Minibinder variants against the regulatory protein MarR

The starting design is a 67-residue minibinder that sets three helices and their neighboring loops against MarR, a bacterial regulatory protein. Every structure and effect described here comes from computational prediction, not measurement.

Target sequence: MLDEQTRYRLLKLLEANPELSQRQLAQALGISVGKVNFCLNALIERGLVKARNFRNSRNKLAYMYFLTPAGFEEKARVSLRYLKQKLQEYETLRSEIEELQNEARRMNVQTGEVLQEEAGQ

Starting design: SPGGLSKSQRALYLKAALEDAKEDPEKFKRDYEKVKKTFEKYDAFSEADKKDILEIYEESLEELKNQ

Co-folded model of the target and the binder:
């Protein structure tokens, strides 16, 4: 099962590059050819991708993988889920940065307080 | 290209679309409408890609008329 980033990247590659072989897809995604084959077959079974046998740039027959209309909609849905995931990551990072900024301010106050206490005591 | 299909990629899409249109013209017309609606509903595609894909459908439908 692919995570949302890899699923997004697979659908994006297929959308623009119907001529890529499964080996080329695996190399682009950083996953095994077996995993690509499994995922492509699942997409074809769901009617999201259609395979057609055309001659490639070397004039040899090769399967090429085209998004169907349902595939374009699925790519859009995956894109929205991935965006939502990234926005959540952004909010988490923003909060972590704010917390570190607050800690830095507290350290400056506490450093001043500690120096003051030691001098008073 | 920055946002868009290459000429060779566009040609592959057109060849596939023409085969789909010949295979089932009524489904192909419905598919065109589905893709248009998807592109209107979602902001997940570049304008260049949307233009390329829709033109491929429209060219295929025009070719079908001339057959």
């Amino acid at each position: 099962m692919l995570d949302e980033q890899t699923r997004y990247r697979l659908l994006k590659l297929l959308e623009a590059n119907p001529e890529l072989s499964q080996r080329q897809l695996a190399q682009a995604l950083g996953i095994s050819v077996g995993k690509v084959n499994f995922c492509l077959n699942a997409l074809i079974e769901r009617g999201l991708v259609k395979a057609r046998n055309f001659r490639n740039s070397r004039n040899k027959l090769a399967y090429m993988y085209f998004l169907t209309p349902a595939g374009f909609e699925e790519k859009a849905r995956v894109s929205l889920r991935y965006l939502k995931q990234k926005l959540q990551e952004y909010e988490t990072l923003r909060s972590e940065i704010e917390e570190l900024q607050n800690e830095a301010r507290r350290m400056n106050v506490q450093t001043g307080e500690v120096l003051q206490e030691e001098a008073g005591q | 290209s920055p946002g868009g299909l290459s000429k060779s990629q566009r040609a592959l899409y057109l060849k596939a679309a023409l085969e789909d249109a010949k295979e089932d013209p009524e489904k192909f017309k419905r598919d065109y409408e589905k893709v248009k609606k998807t592109f209107e509903k979602y902001d997940a595609f570049s304008e260049a890609d949307k233009k390329d894909i829709l033109e491929i459908y429209e060219e295929s439908l025009e070719e079908l008329k001339n057959q």

Binder helix 1 lies across the target's strands and an adjacent loop. Its Gln9 and Tyr13 hydrogen bond to the target stretch from Glu15 to Glu19, while its Glu19, Asp20 and Glu23 face the target's Lys50 and Arg52. Helix 2 and the following loop rest along the target helix running from Pro69 to Leu80, and helix 3 approaches the target's Glu15 and Phe72. Each mutant is built on the running best, initially this design, and compared with it.

The first mutant, Y57I, replaces a helix 3 tyrosine that only grazes the target's Pro69. The mutation makes predicted binding much weaker, and the binder can no longer be placed reliably. So marginal a contact does not explain the loss, though the tyrosine may help hold the binder's own helices together.

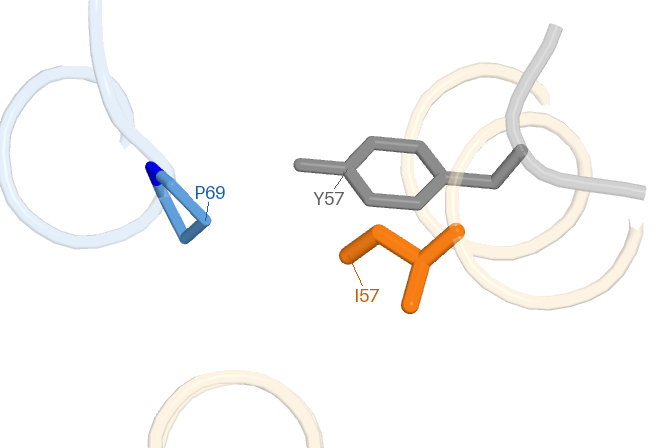
Y57I near target Pro69, with the old side chain in gray, the new one in orange and target residues in blue. Only one of the repeated predictions is pictured each time, with dashes for its possible hydrogen bonds; some don't hold up in repeat predictions, and the text doesn't count them.

Y13K changes the helix 1 tyrosine that hydrogen bonds to the backbone of target Glu15 and lies against Glu15, Pro18 and Phe66. It likely makes the design a far looser binder than the running best. No dependable pose emerges, but a flexible, charged lysine is plausibly a poor substitute for a ring beside proline and phenylalanine.

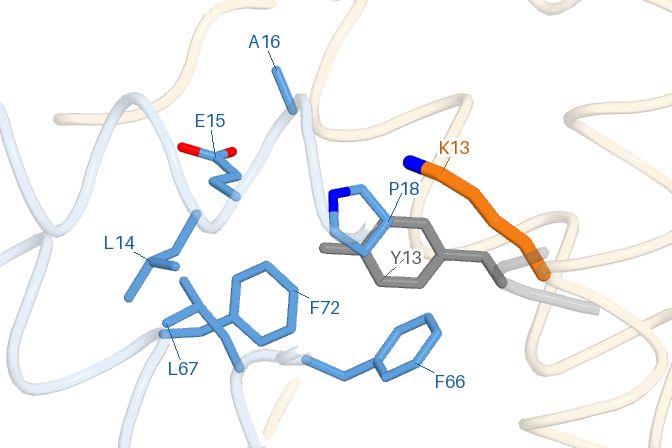
Y13K laid onto the earlier design's pose, with target residues including Glu15, Pro18 and Phe66.

K34W and T38N come together in helix 2, where Lys34 touches the target's Pro69 and Thr38 its Glu73. Seemingly, this mutant's predicted affinity is far lower than that of the running best. Its placement is uncertain. The tryptophan might crowd the interface, or the asparagine might unsettle the helix, but their effects cannot be separated.

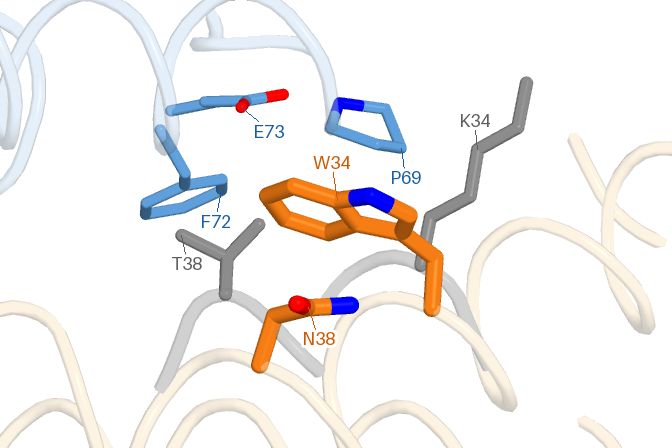
K34W and T38N laid onto the earlier pose, beside target Pro69, Phe72 and Glu73.

F45I alters the loop after helix 2, where Phe45 nestles among the target's Glu15, Phe72, Lys75 and Ala76. Evaluated for its computed effect on binding, the mutation is unfavorable. The new contacts cannot be read with confidence. A shorter, branched isoleucine probably fails to span the surface that the flat ring covers.

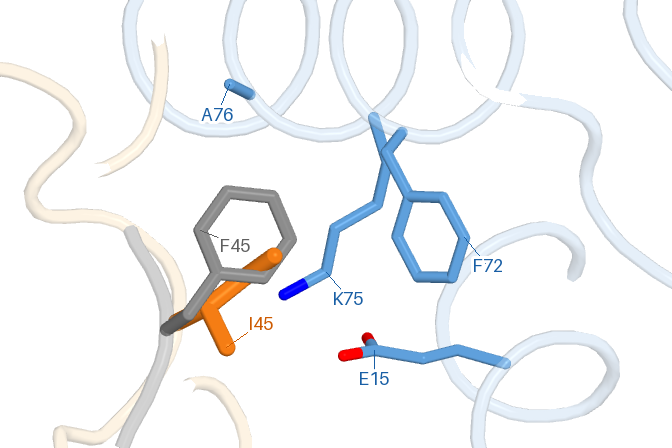
F45I laid onto the earlier pose, among target Glu15, Phe72, Lys75 and Ala76.

Y13M returns to binder Tyr13, with its hydrogen bond to the target backbone and its contacts with target Pro18 and Phe66. The mutation is expected to lower affinity, and it leaves the pose unresolved. Methionine is nonpolar but has no ring and no side-chain hydrogen bond donor, which suggests that hydrophobicity alone is not enough here.

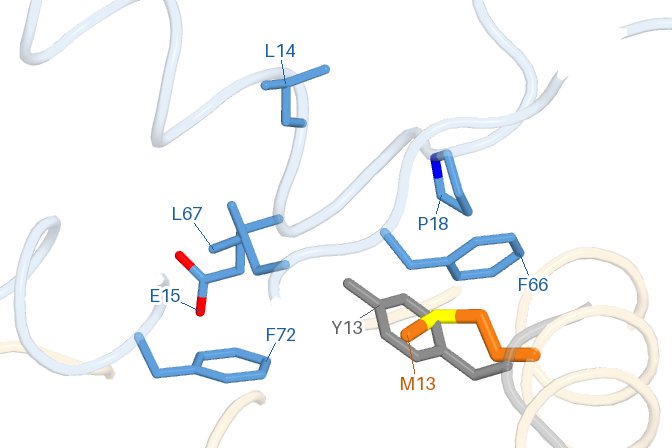
Y13M laid onto the earlier pose, with target residues including Glu15, Pro18 and Phe66.

E19K reverses the charge of binder Glu19, which forms a salt bridge with the target's Arg52 and leans on its Phe54. The change makes modelled binding weaker. The complex is poorly defined, but a lysine would presumably forfeit the salt bridge and bring a positive charge up to the arginine.

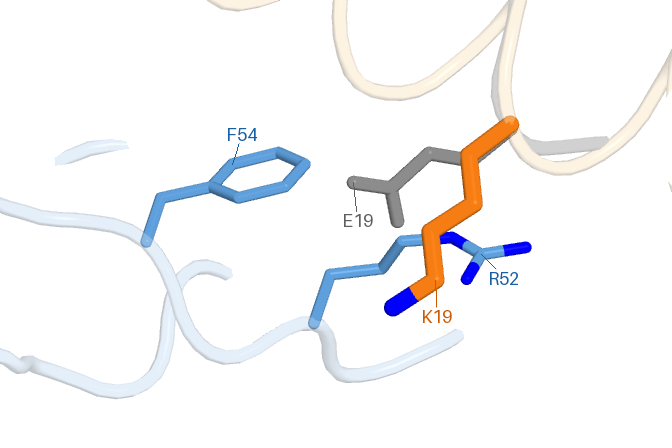
E19K laid onto the earlier pose, beside target Arg52 and Phe54.

One turn along helix 1, E23Q neutralizes a glutamate that pairs with both Lys50 and Arg52 of the target. It likely makes the binder much looser than the running best, and no trustworthy arrangement of the chains results. Glutamine keeps nearly the same size and shape, so the missing negative charge is the probable cause.

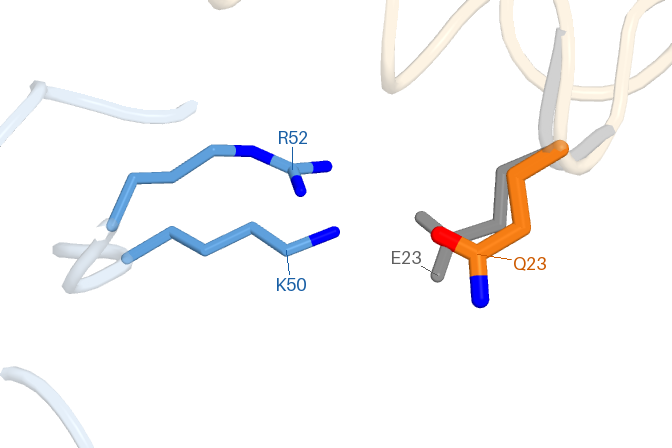
E23Q laid onto the earlier pose, facing target Lys50 and Arg52.

E19W puts a large aromatic side chain where binder Glu19 meets the target's Arg52 and Phe54. This mutant's computed affinity appears lower than that of the running best. Its contacts are uncertain. Both lysine and tryptophan remove the acid, and any packing the indole might offer seems not to repay the lost salt bridge.

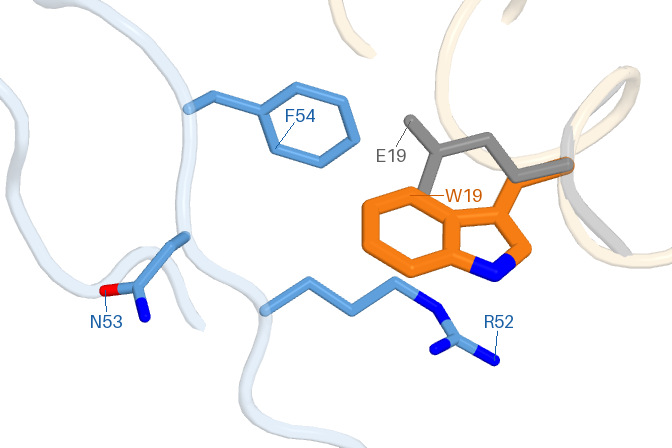
E19W with target Arg52, Asn53 and Phe54.

F39V shrinks the helix 2 phenylalanine that sits against the target's Phe72. Assessed for its predicted effect on binding, the call is unfavorable. The binder has no settled position, and a reasonable inference is that valine is too short to replace the contact between the two rings.

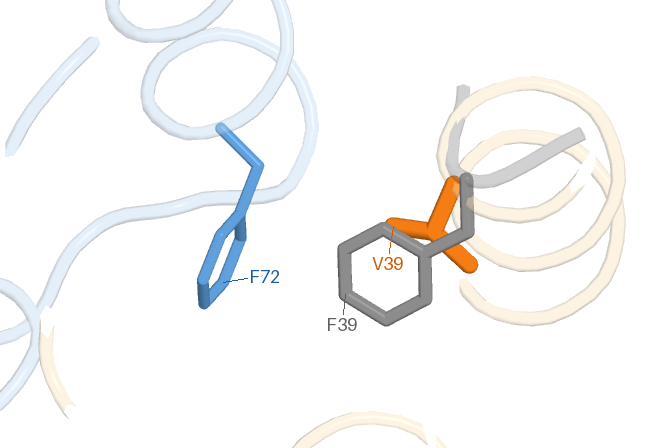
F39V laid onto the earlier pose, next to target Phe72.

D31N swaps an acid for its amide at a helix 2 position that touches the target's Pro69. The mutation is expected to lower affinity sharply. It yields no reliable pose, and the proline contact does not account for so large an effect. The charge may matter to the binder's own structure or to longer-range attraction.

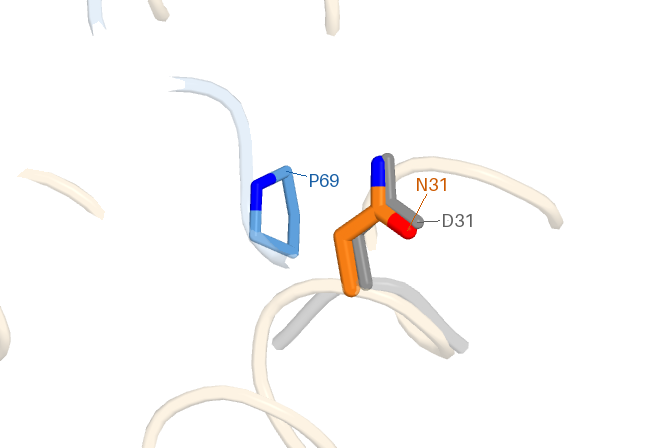
D31N beside target Pro69.

A16H and A44V enlarge two binder alanines at once. Ala16, in helix 1, touches the target's Phe54 and Phe66. Ala44, in the loop after helix 2, touches target Ala76 and hydrogen bonds through its backbone to target Lys75. Together the mutations make predicted binding stronger, and both are carried forward in the new running best.

His16 now lies against target Met64 and Phe66, and Val44 reaches target Ala76, Ser79 and Leu80, though without the backbone hydrogen bond. Binder Leu12 loses target Phe66, and binder Lys15 and Glu19 lose target Phe54. The larger side chains may fill space that the alanines leave open, but neither can be credited alone.

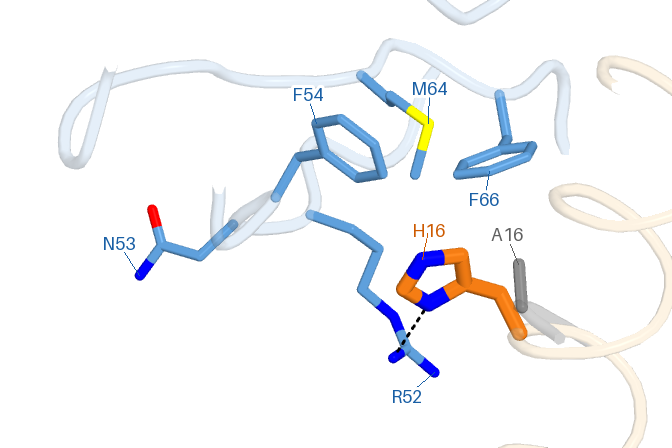
A16H with target residues including Phe54, Met64 and Phe66.

D49N neutralizes a helix 3 aspartate that sits close to another acid, the target's Glu15. It likely makes the design a tighter binder than the running best, and it is kept. Asn49 hydrogen bonds to that glutamate, so a repulsion appears to have become an attraction with little change in size. Elsewhere, binder Val35 gains contact with target Phe72 and Val44 recovers the backbone hydrogen bond to target Lys75, while Tyr42 loses a hydrogen bond to target Glu73.

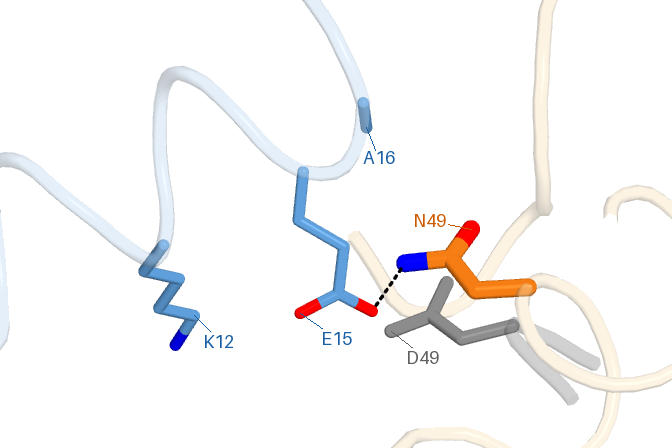
D49N with target Lys12, Glu15 and Ala16.

Q9M and T38H are made together. Binder Gln9 hydrogen bonds to the target's Asn17, Glu19 and Ala16 backbone, and Thr38 by now touches both Phe72 and Glu73 of the target. The double mutant's predicted affinity seems far below that of the running best, and its pose is indeterminate. Methionine cannot reproduce the glutamine's hydrogen bonds, and histidine may be too bulky at position 38. Either or both could be responsible.

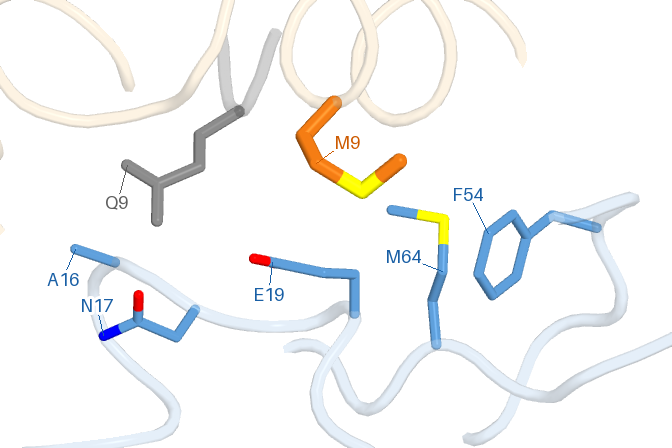
Q9M with target residues including Ala16, Asn17 and Glu19.

D31W places a tryptophan where binder Asp31 meets the target's Pro69. Its computed effect on binding is strongly unfavorable. The tryptophan touches target Thr68 as well as Pro69, so wider contact is no guarantee of improvement. Like asparagine, it removes the carboxylate, which hints that the acid matters for a reason the contacts do not show.

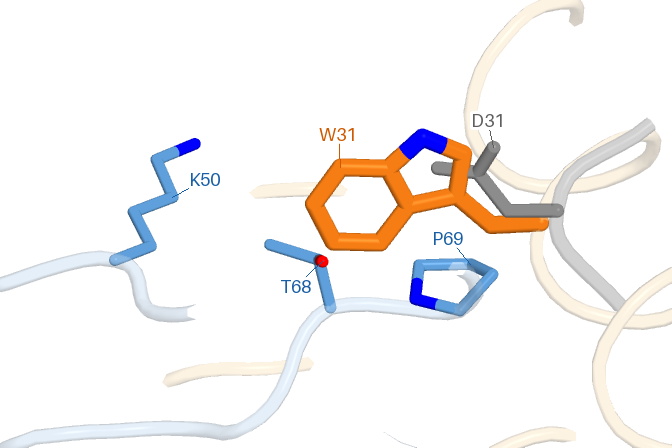
D31W with target Lys50, Thr68 and Pro69.

I53F changes the helix 3 isoleucine that rests on the target's Phe72. The mutation is expected to raise affinity, and it joins the running best. Phe53 keeps that contact and extends to target Glu15, probably because the longer, flat side chain fills the gap more fully. Binder Leu12 gains target Pro18, and Lys15 and His16 gain target Phe54. In exchange, Gln9 gives up its hydrogen bond to target Glu19, and Val35 its contact with target Phe72.

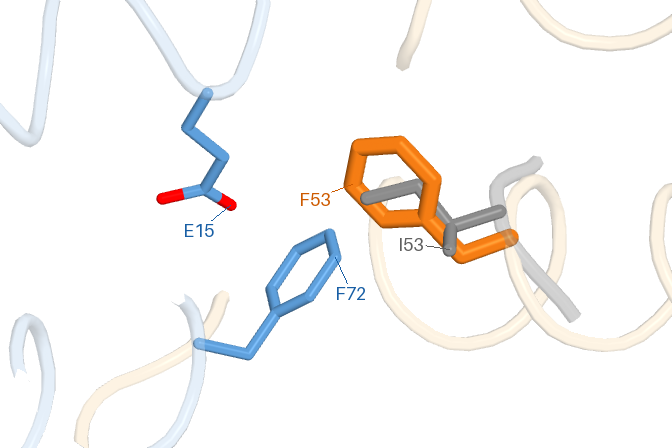
I53F with target Glu15 and Phe72.

Y13H puts histidine in place of the tyrosine that bonds to the backbone of target Glu15 and contacts Glu15, Pro18 and Phe66. It makes modelled binding stronger and is carried forward. His13 no longer packs against Glu15 but retains the hydrogen bond and the other contacts, while binder Gln9 settles against target Ala16. Unlike lysine and methionine, tested on an earlier background, histidine combines a flat ring with a hydrogen bond donor, and that pairing may be what the site needs.

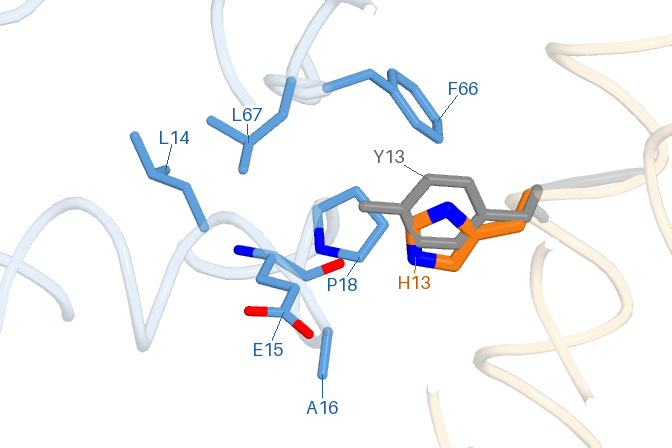
Y13H with target residues including Glu15, Ala16, Pro18 and Phe66.

F53N substitutes a small polar side chain for the binder ring that lies against target Glu15 and Phe72. It likely makes the binder far looser than the running best. Asn53 still touches Phe72, but the pose shifts, binder Asn49 loses its hydrogen bond to target Glu15, and binder Glu19 leaves target Phe54. Nonpolar bulk at position 53 appears to steady contacts well beyond its own.

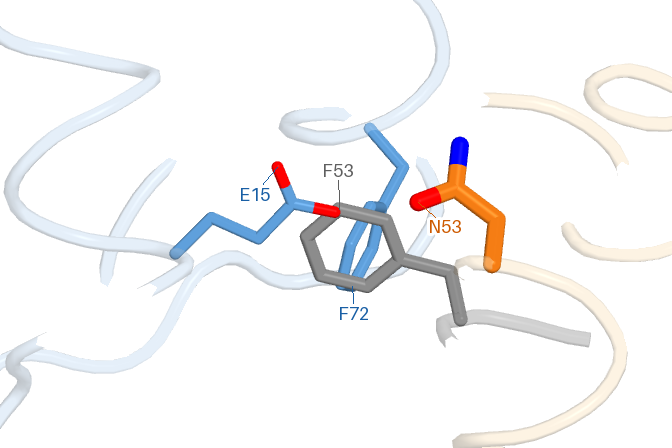
F53N with target Glu15 and Phe72, the old binder laid onto the new pose.

K15F replaces the helix 1 lysine that lies along the target's Phe54. Seemingly, this mutant's computed affinity is much lower than that of the running best. No credible pose is available to explain why. Two phenylalanines might be expected to pair well, but a rigid ring may not fit where the flexible lysine does.

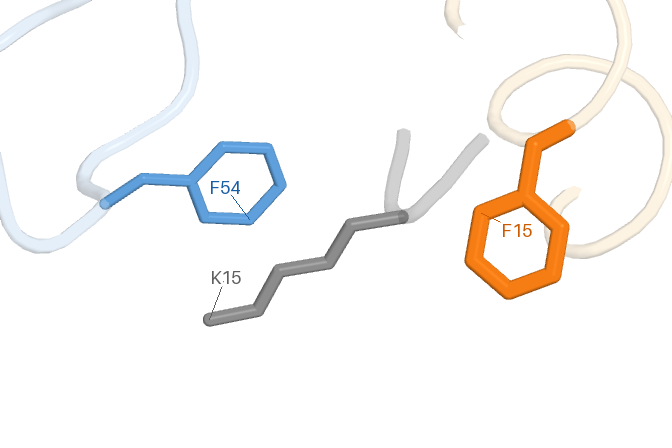
K15F laid onto the earlier pose, next to target Phe54.

The best design overall is the Y13H mutant, which also carries A16H, A44V, D49N and I53F. Its predicted binding is far better than that of the starting design, and its interface is modelled with confidence.

Final design: SPGGLSKSQRALHLKHALEDAKEDPEKFKRDYEKVKKTFEKYDVFSEANKKDFLEIYEESLEELKNQ

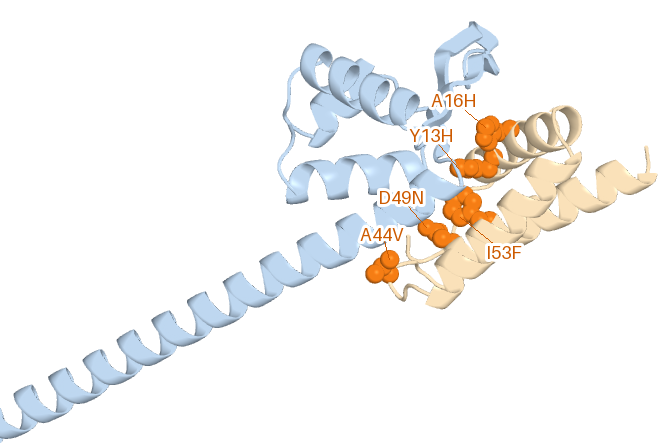
The whole final complex, with the target in pale blue, the binder in pale orange and the side chains that differ from the start as orange spheres.

Against this target, the predictions favor a binder whose charge suits each patch. The target's Lys50 and Arg52 call for acids on helix 1: binder Glu19 and Glu23 fare worse when replaced, and Asp20 joins the same salt bridges but is untested. Beside the target's Glu15, a neutral hydrogen bond partner such as Asn49 is preferred to an acid.

Around the target's Phe72, they favor aromatic bulk at binder positions 39, 45 and 53. Position 13 does best with a ring that can hydrogen bond to the target backbone, histidine ahead of tyrosine. His16 and Val44 are supported only as a pair. In the final design, the histidine lies against target Lys50, Arg52, Phe54 and Phe66 and hydrogen bonds to Arg52, while the valine covers target Ala76, Ser79 and Leu80.

The predictions argue against removing the helix 1 glutamates, trading interface rings for nonaromatic side chains, or introducing large aromatics at binder positions 15, 19 and 31. Binder Gln9, Lys34 and Thr38 are reasonable to keep, although the evidence comes only from double mutants. Asp31 and Tyr57 are also best retained, since replacing either carries a large predicted cost despite their modest contact with the target.